# Fitting a minibinder to a bacterial protein-tyrosine-phosphatase

A protein surface that mixes greasy and charged groups poses a problem: a binder must cover the hydrocarbon without stranding polar atoms away from water. The site on this bacterial protein-tyrosine-phosphatase was such a mixture, with aromatic rings, prolines and leucines among acids and arginines. All structures and binding effects described here were predictions, obtained by evaluating computer-generated interfaces, and none was measured.

Target sequence: MSAPIRILAICVHNSARSQMAEWYLNQFGEGRLAVESAGLEPGVINPLVIEVMREEGVDLSGKPTNGVFDFYRQGRLYDYVLTVCTAEQEARCPLFPGVVRRLHWDLEDPSRVTGSHEEKLEKVRRIRDDIRERAQTLAASLLAGKAAGRVQADAEKAPL

Starting minibinder, 92 residues: QNYIDVMREFYKILKKEFGKDNDVDLVFAKPKIIEVYVFLSKSVSLKEAEKRLEKVNKKVKKSKIFKKYKYEYNVFKMKKGTYVLVVNLKLQ

The two are predicted to dock like this:
Amino acid sequence: MSAPIRILAICVHNSARSQMAEWYLNQFGEGRLAVESAGLEPGVINPLVIEVMREEGVDLSGKPTNGVFDFYRQGRLYDYVLTVCTAEQEARCPLFPGVVRRLHWDLEDPSRVTGSHEEKLEKVRRIRDDIRERAQTLAASLLAGKAAGRVQADAEKAPL
Amino acid sequence: QNYIDVMREFYKILKKEFGKDNDVDLVFAKPKIIEVYVFLSKSVSLKEAEKRLEKVNKKVKKSKIFKKYKYEYNVFKMKKGTYVLVVNLKLQ
Repeated sequence: MSAPIRILAICVHNSARSQMAEWYLNQFGEGRLAVESAGLEPGVINPLVIEVMREEGVDLSGKPTNGVFDFYRQGRLYDYVLTVCTAEQEARCPLFPGVVRRLHWDLEDPSRVTGSHEEKLEKVRRIRDDIRERAQTLAASLLAGKAAGRVQADAEKAPL
Repeated sequence: QNYIDVMREFYKILKKEFGKDNDVDLVFAKPKIIEVYVFLSKSVSLKEAEKRLEKVNKKVKKSKIFKKYKYEYNVFKMKKGTYVLVVNLKLQ
């Protein structure tokens, strides 16, 4: 059994979008993806995200947030970096070294939703569903590419 | 003009301004972008770091080797409460 494809999902605080991306990509990866998530300035998991993920049978309460720069200093290596933020926020994202391929999902920020509690929950639920669909598609693509050997070639394009 | 020479000079400038009291890591170098992380020690305030970043900017502007590049930086607060500077040259 070959080594899993390693993916780092990055958002600003690791409080919402990257947490959900990590979960669904690992779920759809079926042991063939190893997905972690981190933030540029790590915070605390968004309570609305905890709530909508519980609807999916997932308990993110108590899960720590991670720092991108802490992971860098630990010498962690990835095949892919996936930024899960708005396109405008992505322009500020640092590059993680050694990565062969960089991917971006332009996603609304759950921390900026407005309205009553129920209105906010519905908006965050829509963001969750979008992430789930994208994660399913990406996982299927990566696993098909792994079977065909395309992932190895991407890893060899790392800089330095 | 070879981006490797640009990278070496940029890294040298950053090491001179930050390297004696901070960790300076060359993270990424391709023709279109050169990126360096500066992990600030607790003894270097953000105000002091900004002064040094401006000195780097002046050196970059004075040198023809960087003529086609834009100097940029971002500041991020780490989980432990220290700061990292992400410092770039981007080919225009």

The binder faced the target with four strands. Its first two lay against the target's Tyr72, Arg73 and the loop around Leu95, while the second, third and fourth converged on the target's Phe69 and Pro94. Each candidate was made from, and compared with, the best design so far.

## M78Y

The M78Y swap was expected to enhance affinity greatly, and it was carried forward. On the binder's third strand, Met78 had rested against the target's Phe69. Tyrosine kept that contact and hydrogen-bonded to the target's Asp70, so a ring tipped with a hydroxyl seemed to suit this boundary between greasy and acidic surface. The pose also shifted, and binder Lys79 traded contacts with the target's Pro42 and Thr65 for a salt bridge to Asp70, which may have contributed.

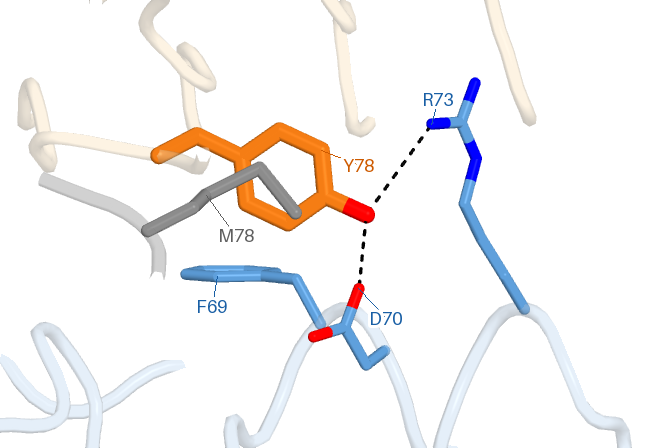
M78Y is shown with the target's Phe69, Asp70 and Arg73, with the old side chain gray, the new one orange and target residues blue. The close-ups each come from a single predicted structure, whose polar contacts are dashed; a bond that most other predictions lack is treated as absent in the text.

## L26T

For L26T, the predicted effect was negative. Binder Leu26, on the first strand, had no lasting target contact. Threonine paired backbones with Ala158 in the target's tail, and its neighbors engaged the tail too, while binder Phe28 left the target's Leu95. Holding a possibly flexible tail may have been a poor exchange.

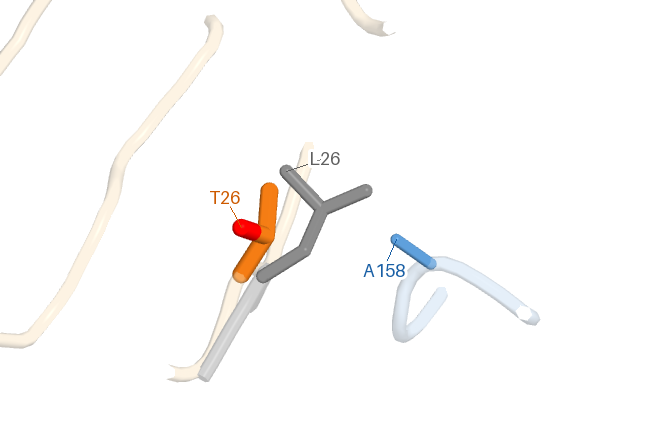
L26T is shown with the target's Ala158.

## E35Q/Y37W

E35Q/Y37W was superior by the score and became the best design so far. On the binder's second strand, Gln35 kept glutamate's hydrogen bond to the backbone of the target's Leu95 but lost contact with Pro94. Trp37 gave up tyrosine's bond to that backbone, still covered the target's Phe69, Tyr72 and Pro94, and reached Phe96. A neutral amide and a broader ring both plausibly suited this hydrophobic patch, though this candidate could not separate them.

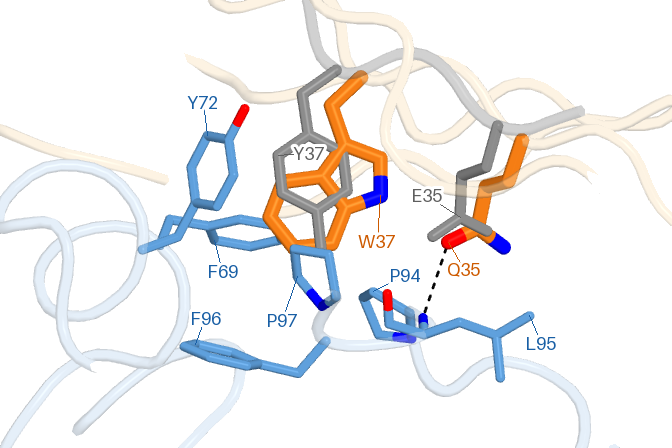
E35Q/Y37W is shown with the target's Phe69, Tyr72, Pro94, Leu95 and Phe96.

## F76N

F76N was expected to reduce affinity sharply. From the binder's third strand, Phe76 had spanned the target's Leu40, Glu41, Phe69, Arg92 and Pro94. The small, polar asparagine retained only Phe69, probably leaving much of that surface uncovered.

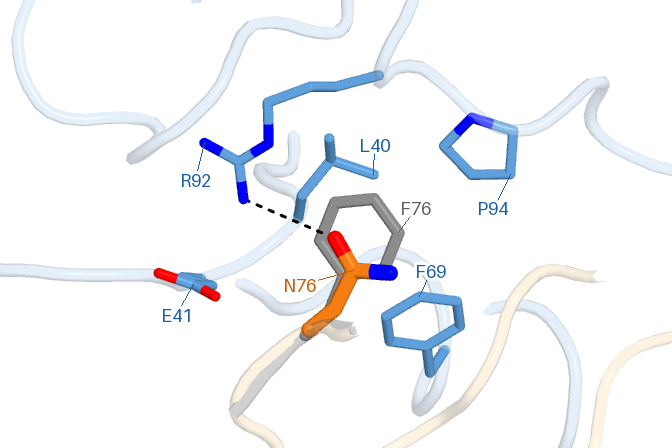
F76N is shown with the target's Leu40, Glu41, Phe69, Arg92 and Pro94.

## N74T/V86A

The pair N74T/V86A proved far inferior by the score. Binder Asn74 had leaned on the target's Arg92, which threonine only grazed. On the fourth strand, Val86 had met the target's Phe69 and Pro94, whereas alanine just brushed Pro94. Either loosened contact could have been responsible.

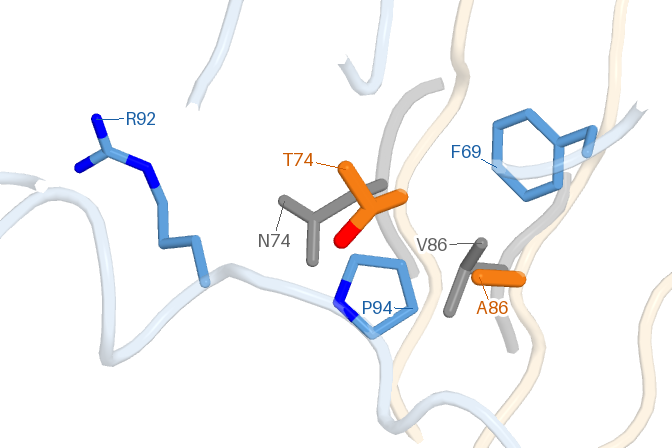
N74T/V86A is shown with the target's Phe69, Arg92 and Pro94.

## I33K/F76Y

I33K/F76Y had a negative predicted effect. Binder Lys33 still lay against the target's Leu95, but brought a charge where isoleucine had offered only hydrocarbon. Tyr76 kept most of phenylalanine's contacts and hydrogen-bonded to the backbone of the target's Arg92, while binder Asn74 lost touch with that arginine. The two swaps could not be judged separately here.

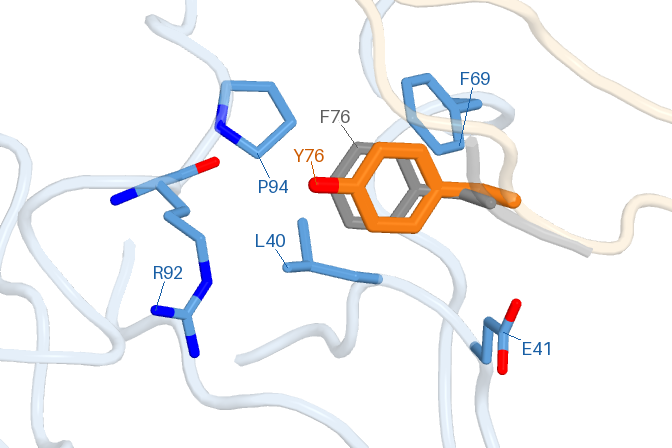
F76Y is shown with the target's Leu40, Glu41, Phe69, Arg92 and Pro94.

## Q35E

Reverting through Q35E was expected to reduce affinity substantially. Binder Glu35 kept the hydrogen bond to the target's Leu95 backbone and even regained Pro94, so the contacts alone did not explain the result. A likely cost was removing water from a carboxylate beside a nonpolar loop. This single swap showed that the predictions preferred glutamine, at least alongside binder Trp37.

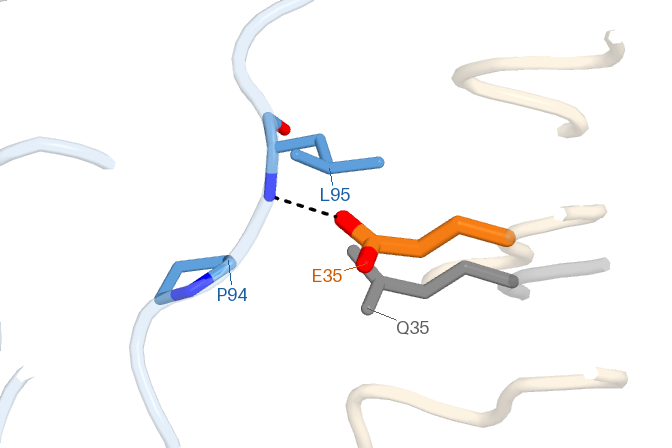
Q35E is shown with the target's Pro94 and Leu95.

## Y71M/F76Y

Y71M/F76Y left predicted affinity essentially unchanged and was not adopted. Binder position 71 made no persistent target contact with either side chain, and Tyr76 again bonded to the backbone of the target's Arg92. Tyrosine therefore seemed tolerable, which cast suspicion on Lys33 in the earlier pairing.

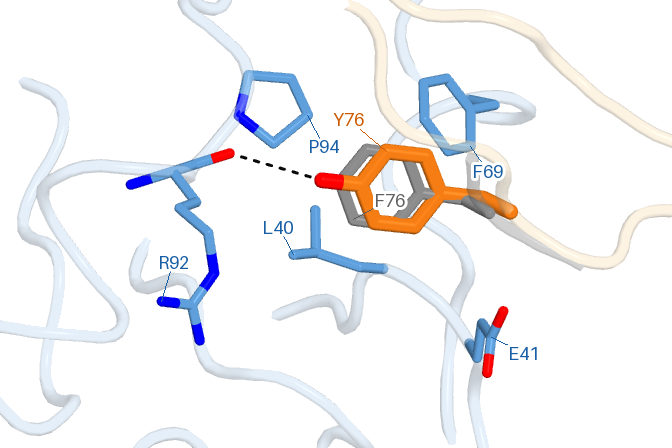
F76Y, from the Y71M/F76Y candidate, is shown with the target's Leu40, Glu41, Phe69, Arg92 and Pro94.

## F76L

With F76L, the predicted effect was strongly negative. Binder Leu76 held the target's Phe69 and Pro94 but lost Leu40, Glu41 and Arg92. Hydrophobicity alone apparently could not replace the reach of a ring, despite new contacts elsewhere.

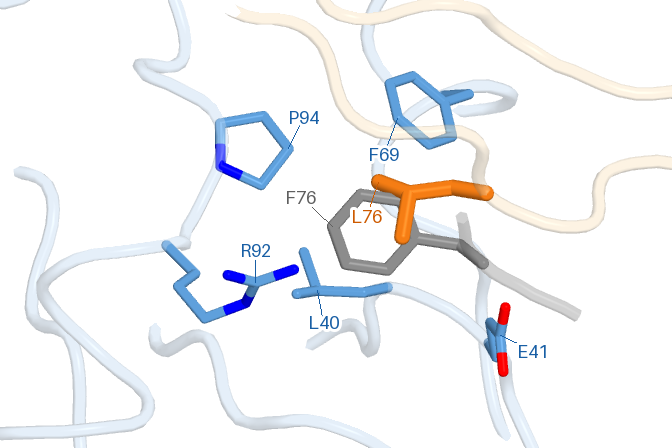
F76L is shown with the target's Leu40, Glu41, Phe69, Arg92 and Pro94.

## Q35R/N74V

Q35R/N74V was markedly inferior by the score. Binder Arg35 lost glutamine's bond to the target's Leu95 and only skimmed Ala91 and Cys93, while Val74 lost the target's Arg92. Binder Ile33 and Trp37 also slipped off Leu95 and Phe96, respectively. A long, charged side chain may have disturbed the fit along this loop, although valine could have shared the blame.

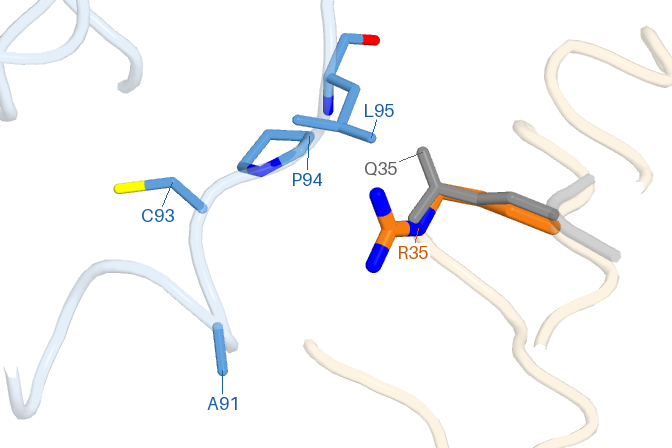
Q35R is shown with the target's Ala91, Cys93, Pro94 and Leu95.

## A29G/W37F

A29G/W37F was expected to reduce affinity. Binder Phe37 covered the target's Phe69, Tyr72 and Pro94 but fell short of Phe96. Gly29 faintly met the target's Leu95, where alanine had made no regular contact, and binder Phe28 lost that leucine. The smaller ring or a more flexible first strand could each have mattered.

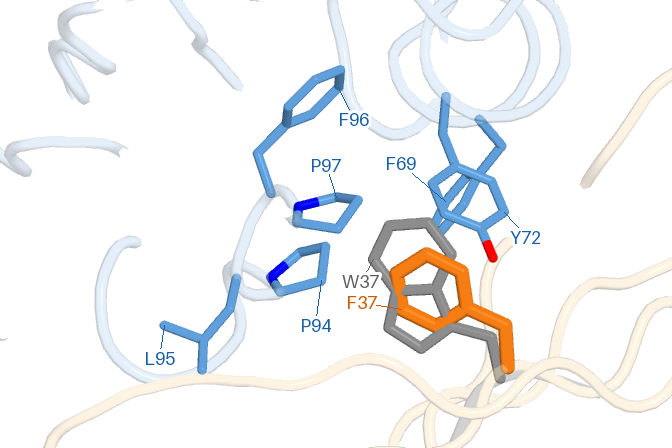
W37F is shown with the target's Phe69, Tyr72, Pro94, Leu95 and Phe96.

## F39A

The predicted effect of F39A was large and negative. On the binder's second strand, Phe39 had covered the target's Phe69, Tyr72 and Arg73, while alanine scarcely reached Arg73. Binder Asp25 also lost its hydrogen bond to Tyr72, and Trp37 lost the target's Phe96, suggesting that the ring supported neighboring contacts too.

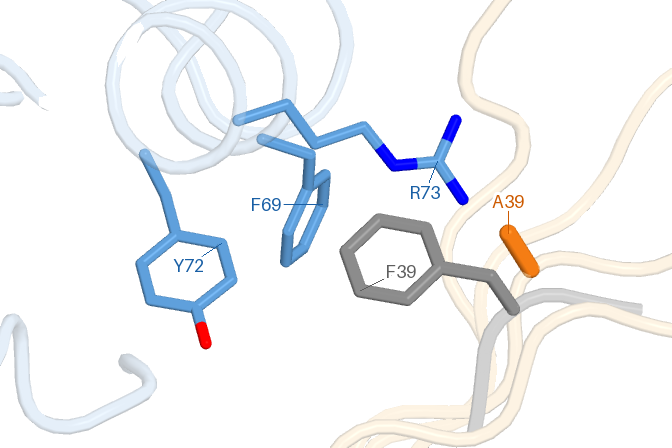
F39A is shown with the target's Phe69, Tyr72 and Arg73.

## K32R

K32R scored about level with the best design so far and was not kept. The swap preserved a positive charge in a binder loop, where neither side chain engaged the target consistently.

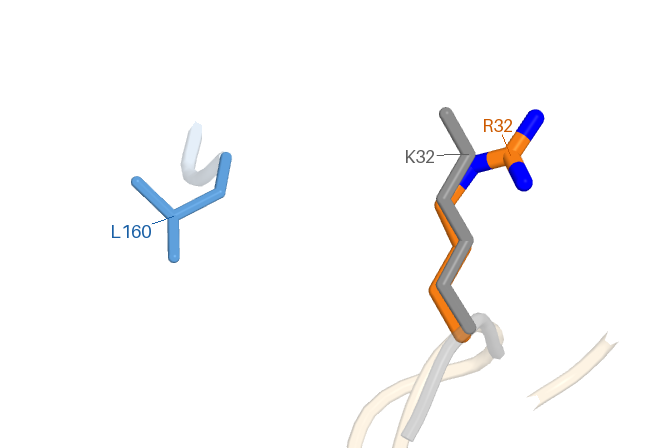
K32R is shown with the target's Leu160.

## D23N/D25L

D23N/D25L was expected to reduce affinity considerably. On the binder's first strand, Asp23 had formed a salt bridge with the target's Arg73, and Asp25 a hydrogen bond with Tyr72. The neutral replacements made only glancing contact with those partners. Both acids had probably helped secure this polar edge, though their shares were unresolved.

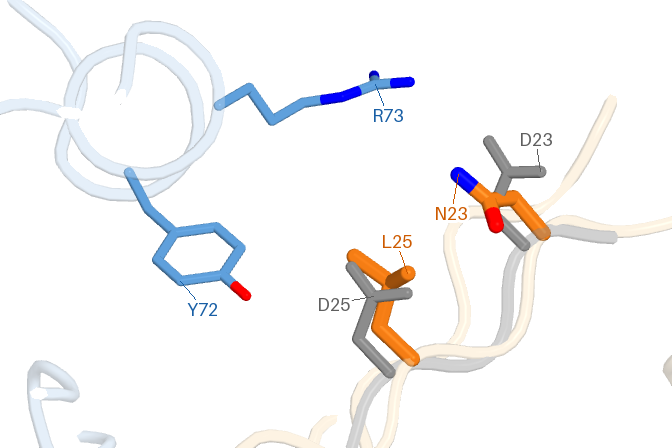
D23N/D25L is shown with the target's Tyr72 and Arg73.

## F76I

By the score, F76I was far inferior. Binder Ile76 kept the target's Leu40, Glu41 and Phe69 but missed Arg92 and Pro94. Like leucine, it covered only part of the surface, reinforcing the inference that this position needed an aromatic ring's breadth.

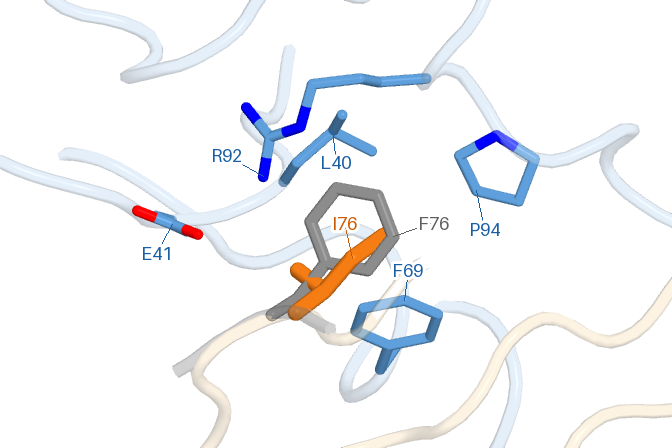
F76I is shown with the target's Leu40, Glu41, Phe69, Arg92 and Pro94.

## D25L/F28L

For D25L/F28L, the predicted effect was heavily negative. Binder Leu25 lay against the target's Tyr72 but could not hydrogen-bond to it, and Leu28 still met the target's Leu95. As in the other Leu25 candidate, binder Gln35, Trp37 and Phe39 each lost a packing contact. That repetition implicated the loss of Asp25 without clearing F28L.

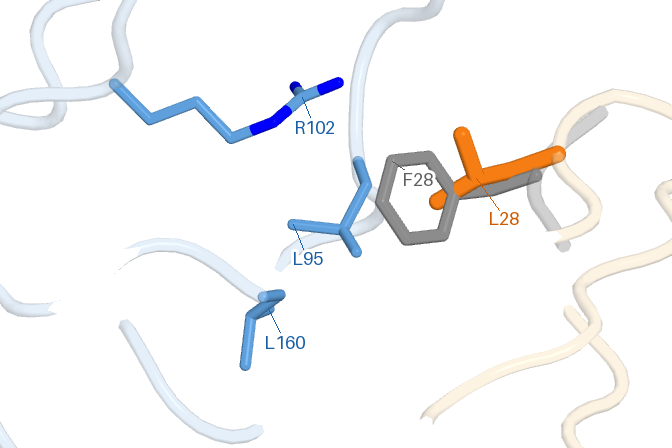
F28L is shown with the target's Leu95, Arg102 and Leu160.

## F39Y/K77Y

F39Y/K77Y came out inferior by the score. Binder Tyr39 kept phenylalanine's contacts and added a hydrogen bond to the backbone of the target's Phe69. Tyr77 preserved lysine's backbone bond to the target's Glu41 but removed a positive charge beside that acid. This, or the loss of binder Asp25's bond to the target's Tyr72 and Trp37's contact with Phe96, may have outweighed the new bond.

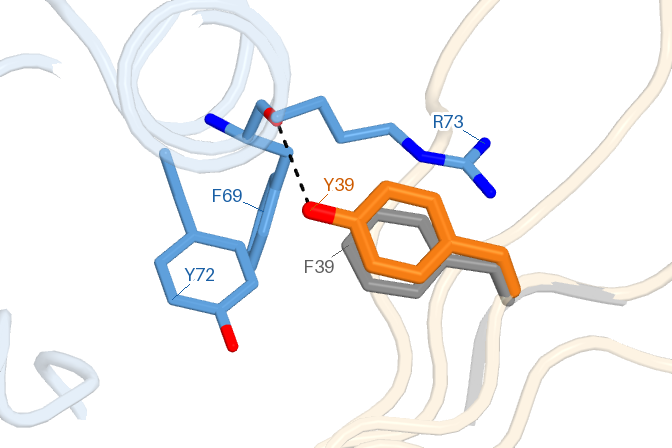
F39Y is shown with the target's Phe69, Tyr72 and Arg73.

## F28K

F28K was expected to reduce affinity by a wide margin. Binder Lys28 stayed against the target's Leu95 and added hydrogen bonds to the backbones of Phe96 and Gly98, while binder Trp37 lost Phe96. The added bonds apparently did not compensate for replacing a ring with a charge beside this greasy loop.

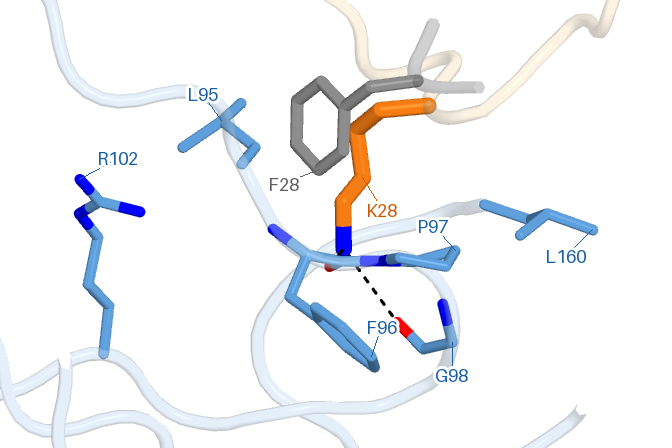
F28K is shown with the target's Leu95, Phe96, Pro97, Gly98 and Arg102.

## What the target wanted

The best design overall carried E35Q/Y37W/M78Y. It was far superior to the start by the score, and its interface was predicted with confidence.

Final sequence: QNYIDVMREFYKILKKEFGKDNDVDLVFAKPKIIQVWVFLSKSVSLKEAEKRLEKVNKKVKKSKIFKKYKYEYNVFKYKKGTYVLVVNLKLQ

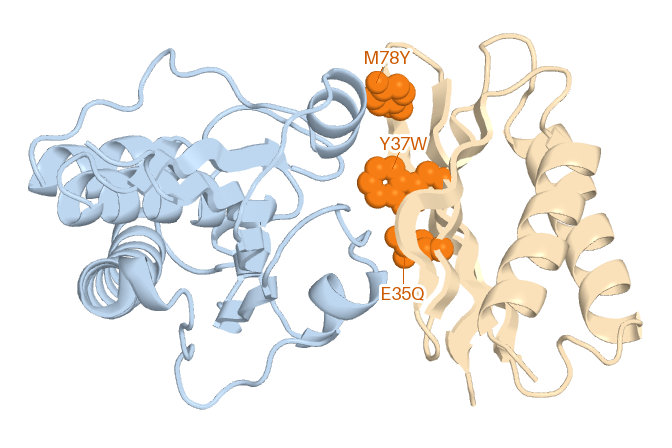
The whole final complex is shown with the target pale blue, the binder pale orange and the side chains that differ from the start as orange spheres.

The predictions favored broad aromatic cover around the target's Phe69, Tyr72 and Pro94. Binder Phe39 and Phe76 had the clearest support, with tyrosine apparently tolerated at 76. Tyr78 added a hydroxyl for the target's Asp70, while support for Trp37 and Val86 came from paired swaps.

Along the target's Leu95 loop, the predictions favored uncharged binder residues: Phe28, probably Ile33, and an amide at 35 to bond with the backbone. The binder's charges sat around the rim, with Asp23 facing the target's Arg73, Asp25 facing Tyr72 and Lys79 facing Asp70.

The changes to avoid, by these predictions, were shrinking the central rings, placing charge against the Leu95 loop and stripping the rim of its acids. Extra hydrogen bonds did not reliably improve predicted affinity when existing packing was lost.